Side-chain changes in a nanobody against an ABM domain-containing protein

The target was an ABM domain-containing protein from unclassified Acidobacteriota.

Target sequence: MFGRLVTIKLKVNSAGELARINQETIVPLLHEQKGFRDESLYIAPWGSEAIAKSSWDTKEDAEAYDRMCYPKILMALATVIDGKPIVETFEFVGSGFQEAIAKAA

Starting nanobody, numbered sequentially along the chain: QVQLQESGGGLVQAGGSLRLSCAASGNTFLVLIMGWYRQAPGKEREFVASILRGGSTNYADSVKGRFTISRDNAKNTVYLQMNSLKPEDTAVYYCAVVILDLFDFLTPEDYWGQGTQVTVSS

Predicted structure:
Amino acid sequence: MFGRLVTIKLKVNSAGELARINQETIVPLLHEQKGFRDESLYIAPWGSEAIAKSSWDTKEDAEAYDRMCYPKILMALATVIDGKPIVETFEFVGSGFQEAIAKAA
Amino acid sequence: QVQLQESGGGLVQAGGSLRLSCAASGNTFLVLIMGWYRQAPGKEREFVASILRGGSTNYADSVKGRFTISRDNAKNTVYLQMNSLKPEDTAVYYCAVVILDLFDFLTPEDYWGQGTQVTVSS
């Protein structure tokens, strides 16, 4: 299992619109991707950053998503993000989410 | 558990400078976001500045050009350099962090410091 963590700097007052785009556009696109398992959105309590986390069956599936679908995701977010999001990836080991190994991007 | 240790507050004359520090320790697998809030007497807590792991920063309009946030990822420490201080900067300053929990890897969690007093006299 492979994890993808995207840290997003938000434009002023964009947290609500981000949540809408995530639910209406991003989640449906993710469900069409091979190996997609789950996605969650966390909005920092001060409202200017968000973290989108997704989990995937394999590293190869996450990499295919990164090349083929994620650019469309970025275009959908253009009105709410400030600058380029930071993508970090993690490899999960064991029989669930009991252990994680962080990798540098 | 995560512990936040703030330091650097105090009394300073208007036009002066202070440097705040906040170190995160304990179960700090991955510190994603570090930042500062402040609360003046009789006012609501307001955002001051934040910084991402990669160094991207965000500032409240009221402090842009006067305050600089930075972080040392090896020490999990965030700094706030406050220059050209004004009486209206007087507040309790709180460190806040967003950390990826080692045991609940799928859920980011936020932690808050106890606050450090900054007083700017005329």

All structures and outcomes here were computed, and no binding measurement backs them.

1. The first change was L30F in the binder's CDR1, where leucine lay against target F90. Computed binding stayed about level, and the change was not kept. The phenylalanine reached target F90, F97 and E99, but the pose shifted and CDR3 lost contacts with target K53 and F92. The gains and losses may have cancelled.

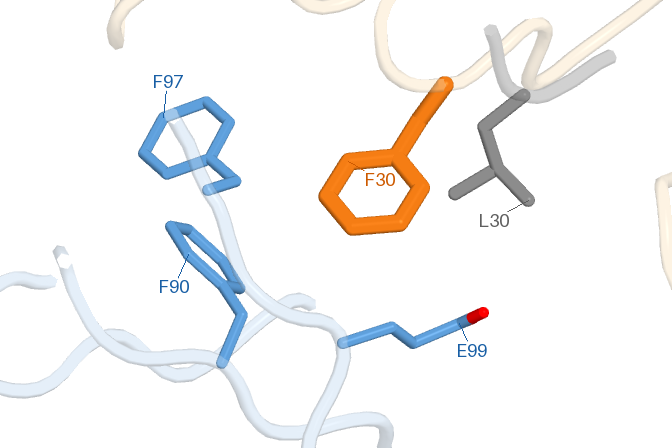
L30F, with the old side chain in gray, the new one in orange, and target F90, F97 and E99 in blue. In every panel, a dashed line is a polar contact in that particular model; the text counts only contacts that most of the models share.

2. This step combined I33V in CDR1 with L52T and T57I in CDR2. I33 had touched target W46 and E49, L52 had touched target T7, E49 and I86, and T57 had made a backbone hydrogen bond to target K9. The modelled interaction became far weaker, and the changes were dropped. No reliable pose emerged, so contacts could not explain the loss.

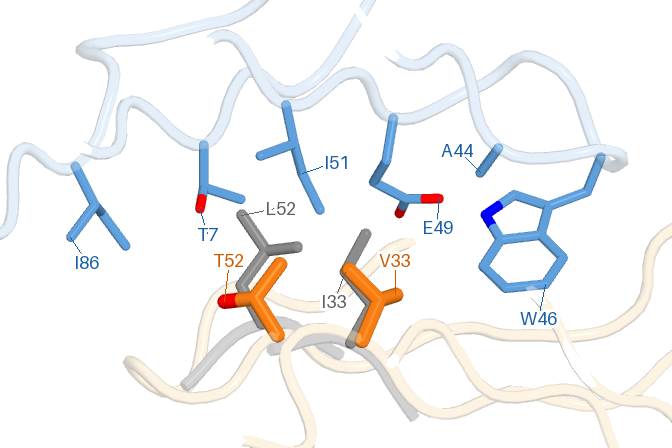
I33V and L52T, with target T7, W46, E49 and I86.

3. I33K and L52E placed charges at the same two hydrophobic positions, which faced target T7, W46, E49 and I86. The pair was expected to hurt and was discarded. The model again found no dependable pose. One possible reason was the cost of stripping water from charged groups at a packed interface.

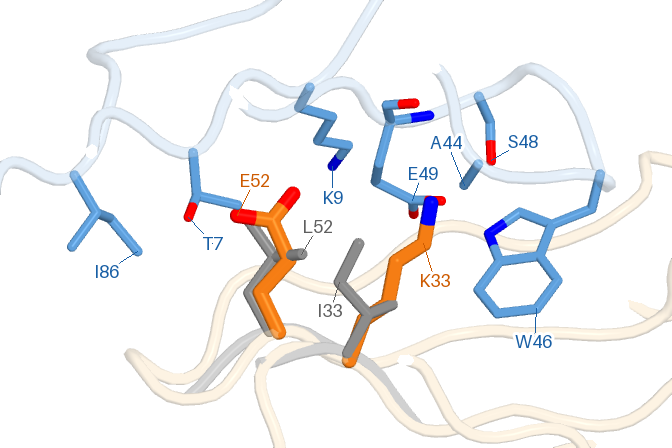
I33K and L52E laid onto the earlier design's pose, with target T7, K9, W46 and E49.

4. L52M alone changed the CDR2 leucine that rested on target T7, E49 and I86. Computed binding went up, and this became the working design. Methionine kept T7 and E49 while giving up I86. Elsewhere, binder S50 met target W46, and binder L102 gained packing on target F90 and a backbone hydrogen bond with F97, although other CDR3 contacts with target K53 and F92 were lost. The flexible, unbranched side chain may have let the binder settle better on the target's strands.

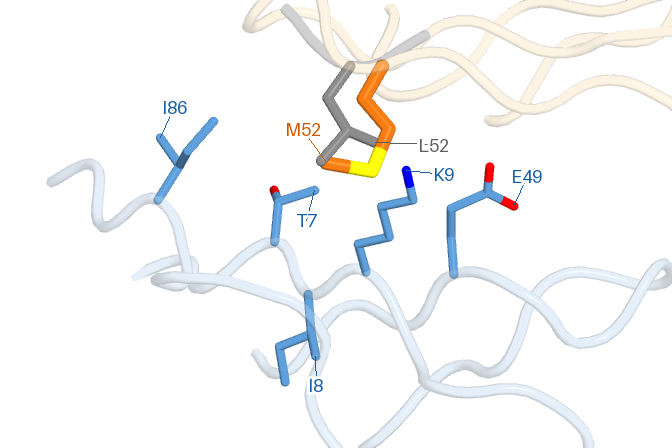
L52M, with target T7, I8, K9, E49 and I86.

5. F103A, L106S and T107D were made together in CDR3. F103 had rested on target S95, L106 had grazed target K53, and T107 had grazed target S40, Y42 and K53. By the model, the variant was more likely to bind, and all three changes joined the working design. D107 formed a hydrogen bond to target S40 and a salt bridge with K53, while A103 and S106 made little contact. Pairing a carboxylate with the lysine was a plausible cause, though no variant isolated it.

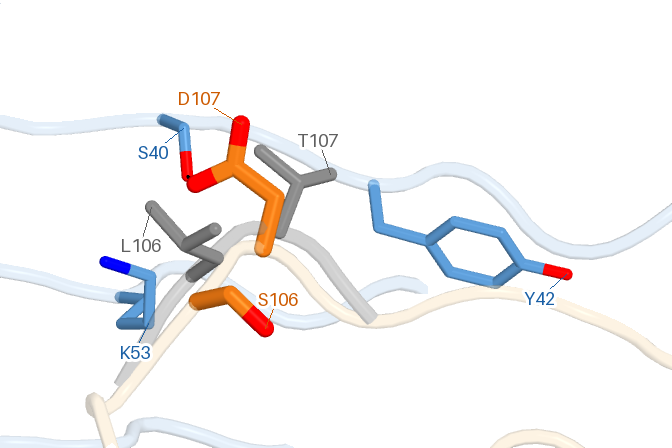
T107D and L106S, with target S40, Y42 and K53.

6. N58T in CDR2 came with L102F and F105E in CDR3. N58 had hydrogen-bonded to target E49, and L102 had engaged target F90 and F97. F105 had lain against target G3, K53, F90 and F97, with a backbone hydrogen bond to K53. Computed binding went down, and the set was dropped. T58 and E105 scarcely reached the target, and F102 touched F90 and F97 without the backbone bond. A carboxylate probably suited the aromatic patch poorly, but any of these losses could have mattered.

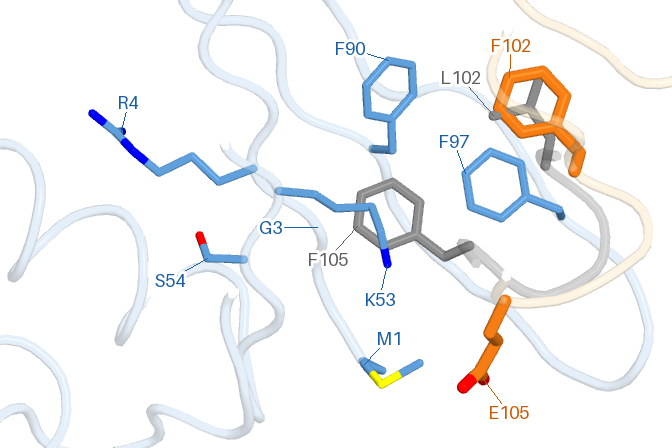
F105E and L102F, with target M1, G3, K53, F90 and F97.

7. S56P changed a CDR2 residue that only brushed target K9, and F105I replaced the ring lying among target G3, K53, F90 and F97. The modelled interaction weakened, so neither was kept. P56 met target I86, and I105 held K53 and F90 and added F92, but lost G3 and F97. Binder L30 and L102 also came away from target F90. The smaller, branched side chain may have supported this cluster less well, although the proline could have contributed.

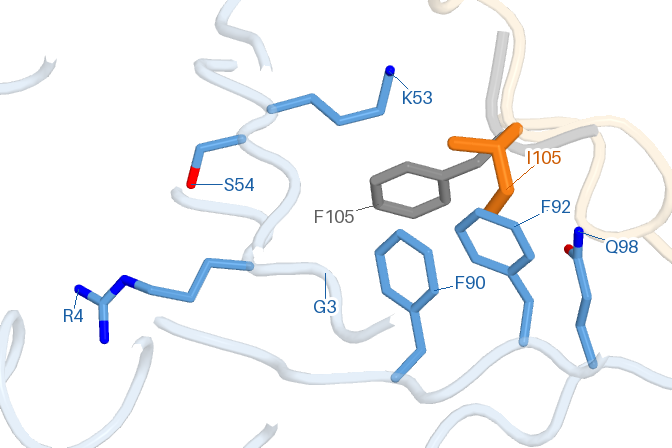
F105I, with target G3, K53, F90 and F92.

8. The next step joined N58T, L102S and D107H. N58 had bonded to target E49, L102 had engaged target F90 and F97, and D107 had paired with target S40 and K53. The model rated this variant far less likely to bind, and it was set aside. All three new residues made only glancing contact. Since N58T also appeared in the milder loss of step 6, losing the salt bridge or the leucine's packing probably added to the damage.

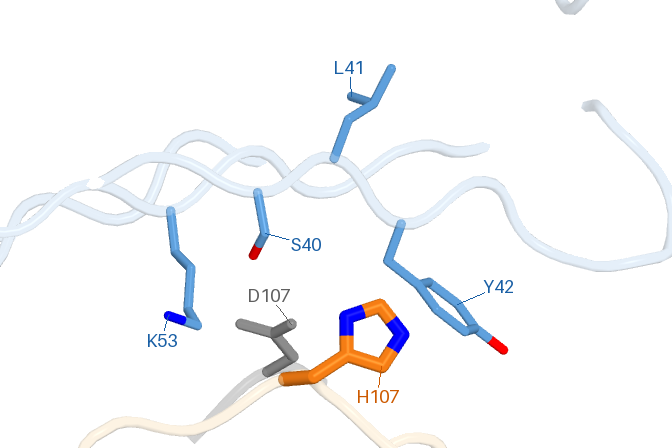
D107H, with target S40, L41, Y42 and K53.

9. L30I and L100I exchanged two leucines for their isomer. Both had touched target F90, and L100 in CDR3 had also touched target L5. Predicted binding was essentially unchanged, and the working design stood. I30 kept F90, while I100 kept only L5. New packing elsewhere on target W46 and L5 may have offset the loss of binder N58's hydrogen bond to target E49.

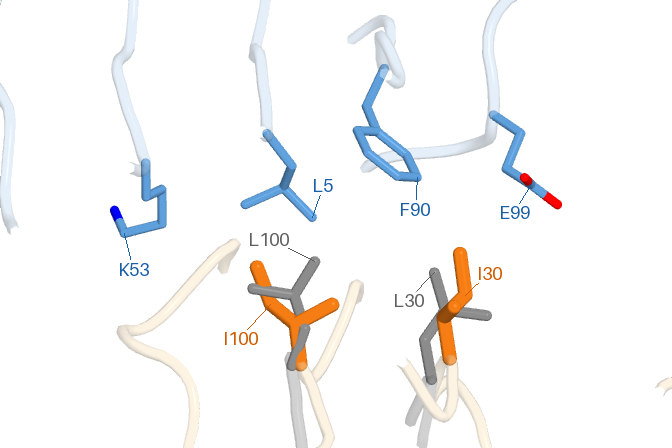
L100I and L30I, with target L5, K53, F90 and E99.

10. L30H, I33V and F105L came together. L30 had touched target F90, I33 had touched target E49 and I51, and F105 had covered target G3, K53, F90 and F97. The combination was expected to hurt and was not adopted. H30 added a hydrogen bond to target E88, V33 traded target I51 for W46, and L105 lost G3. The smaller side chains at 33 and 105 may have filled the interface less fully, outweighing the new bond.

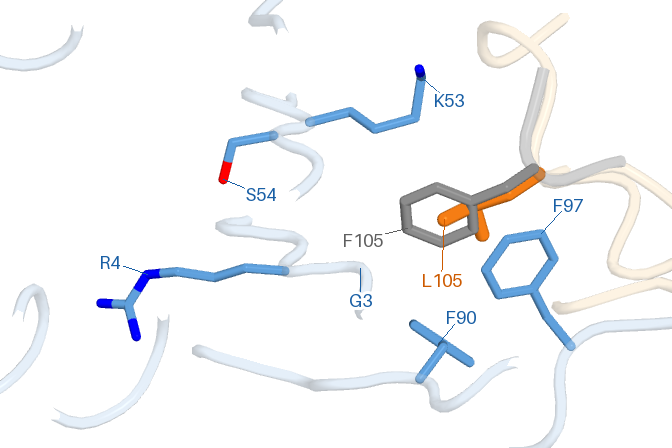
F105L, with target G3, K53, F90 and F97.

11. V98I enlarged a CDR3 residue that sat against target Y42. The modelled interaction held about steady, and valine stayed. Isoleucine also reached target A44 and W46, and binder Y37 gained a hydrogen bond to W46. However, binder F47 left target W46, and binder M52 and N58 lost contacts with target E49. The extra bulk seemed only to redistribute the contacts.

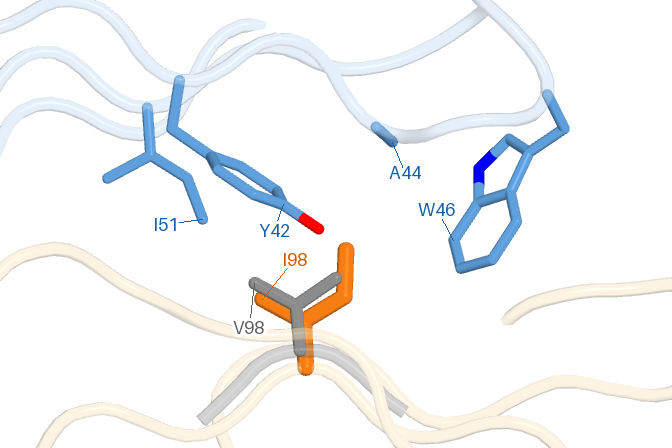
V98I, with target Y42, A44, W46 and I51.

12. I33F was paired with P108M in CDR3. I33 had lain against target E49 and I51, and P108 against target Y42, I51 and K53. Computed binding fell, and both were discarded. F33 only skimmed target Y42 and P45, while M108 kept Y42 and K53, so neither covered I51. The larger residues probably fitted poorly, and removing proline may also have loosened the loop.

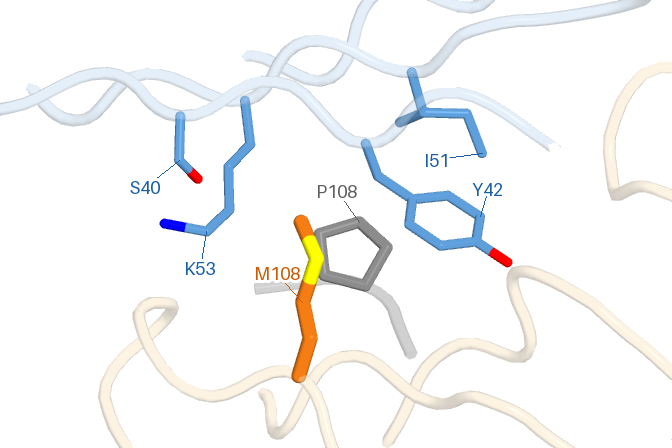
P108M, with target S40, Y42, I51 and K53.

13. L32M altered the CDR1 leucine resting on target L5 and I51. It was expected neither to help nor to hurt, and was not carried forward. Methionine kept the same partners, which suggested that this hydrophobic patch accepted either side chain.

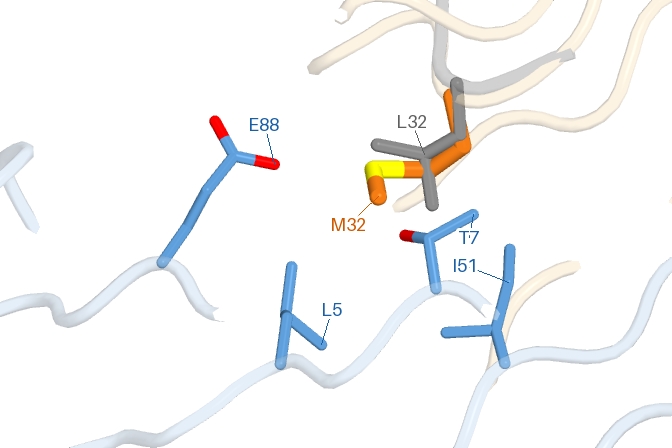
L32M, with target L5, T7, I51 and E88.

14. S50L replaced the CDR2 serine that hydrogen-bonded to target E49. By the model, the variant was less likely to bind, so serine remained. Leucine hardly touched E49, and the pose shifted. Binder S56 picked up a hydrogen bond to target E49, but binder T57 and N58 lost theirs to target K9 and E49. A bulky, nonpolar group apparently could not stand in for a small hydroxyl beside the carboxylate.

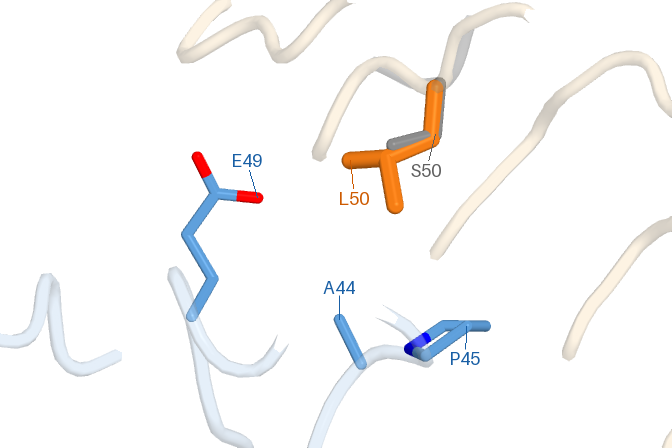
S50L, with the old binder laid onto the new pose and target A44, P45 and E49 drawn.

15. L100I and D110L were combined in CDR3. L100 had touched target L5 and F90, whereas D110 by now only grazed target Y42 and P45. The modelled interaction grew stronger, and both entered the working design. I100 kept L5, L110 settled against P45, and CDR2 gained contacts with target I8, W46 and S48. L100I had brought no gain alongside L30I in step 9, so the nonpolar contact at 110 was the likelier cause, though D110L was never tried alone.

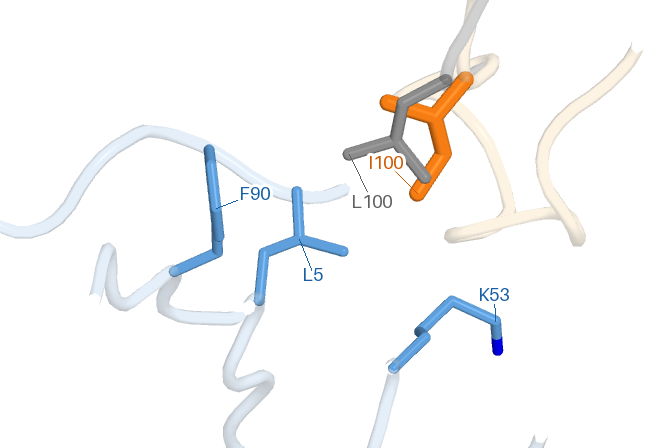
L100I, with target L5, K53 and F90.

16. This step made T57Y, L102F and A103V. T57 had formed a backbone hydrogen bond to target K9, L102 had engaged target F90 and F97, and A103 had brushed target S95, G96 and F97. Computed binding went down, and the changes were dropped. The new residues kept these same contacts, while binder S50 lost its hydrogen bond to target W46. Contacts at the changed positions did not explain the result.

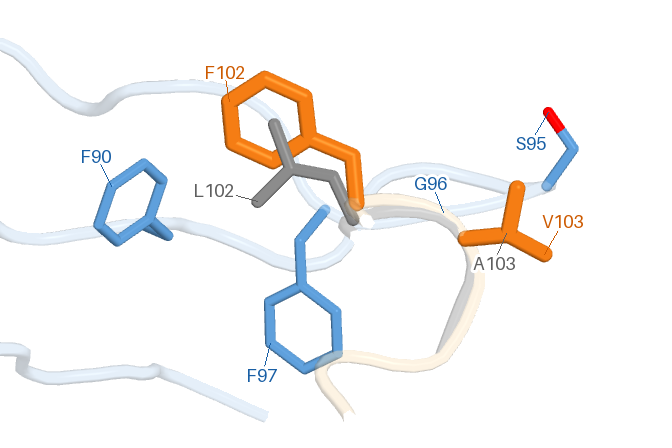
L102F and A103V, with target F90, S95, G96 and F97.

17. L30T, S50Q and F105Y changed one residue in each CDR. L30 had touched target F90, S50 had hydrogen-bonded to target W46 and E49, and F105 had nestled among target G3, R4, L5, K53, F90 and F97. The set was expected to hurt greatly and was rejected. There was no trustworthy pose to interpret, although earlier variants that altered S50 or F105 had also lost ground.

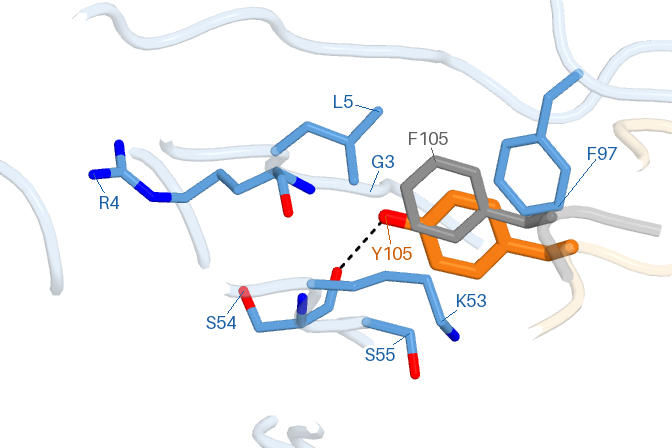
F105Y, with target G3, R4, L5, K53 and F97.

The best design overall came from step 15 and carried L52M, L100I, F103A, L106S, T107D and D110L. By the model, it was far more likely to bind than the starting nanobody, and its interface was predicted with confidence.

Final sequence: QVQLQESGGGLVQAGGSLRLSCAASGNTFLVLIMGWYRQAPGKEREFVASIMRGGSTNYADSVKGRFTISRDNAKNTVYLQMNSLKPEDTAVYYCAVVIIDLADFSDPELYWGQGTQVTVSS

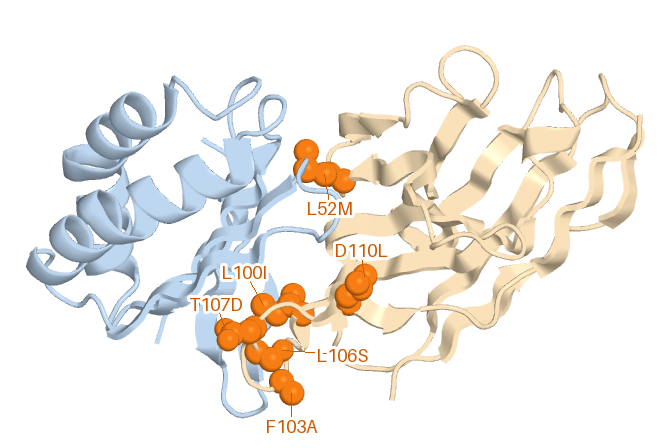
The whole final complex, with the target in pale blue, the binder in pale orange and the side chains that differ from the start as orange spheres.

The predictions favored a binder that covered the target's strands with fitted hydrophobic side chains and a few polar anchors. In CDR3, this meant phenylalanine at 105 and leucine at 102 against target F90 and F97, aspartate at 107 beside target S40 and K53, proline at 108 on target Y42 and I51, and leucine at 110 on target P45. Small residues sufficed at 103 and 106. Most of these preferences were inferred from grouped changes.

Around target T7, W46 and E49, single changes supported a flexible methionine at binder position 52 and a small hydrogen-bonding serine at 50. Binder I33, Y37, F47 and N58 completed that patch. There was more freedom at binder positions 30, 32, 98 and 100, where similar hydrophobic residues were tolerated.

The predictions disfavored variants that put bulk at binder position 50, put polar or charged residues at 52, resized or charged I33, or replaced L102, F105, D107 or P108. A new contact was a poor guide by itself, since it often came at the expense of an existing one.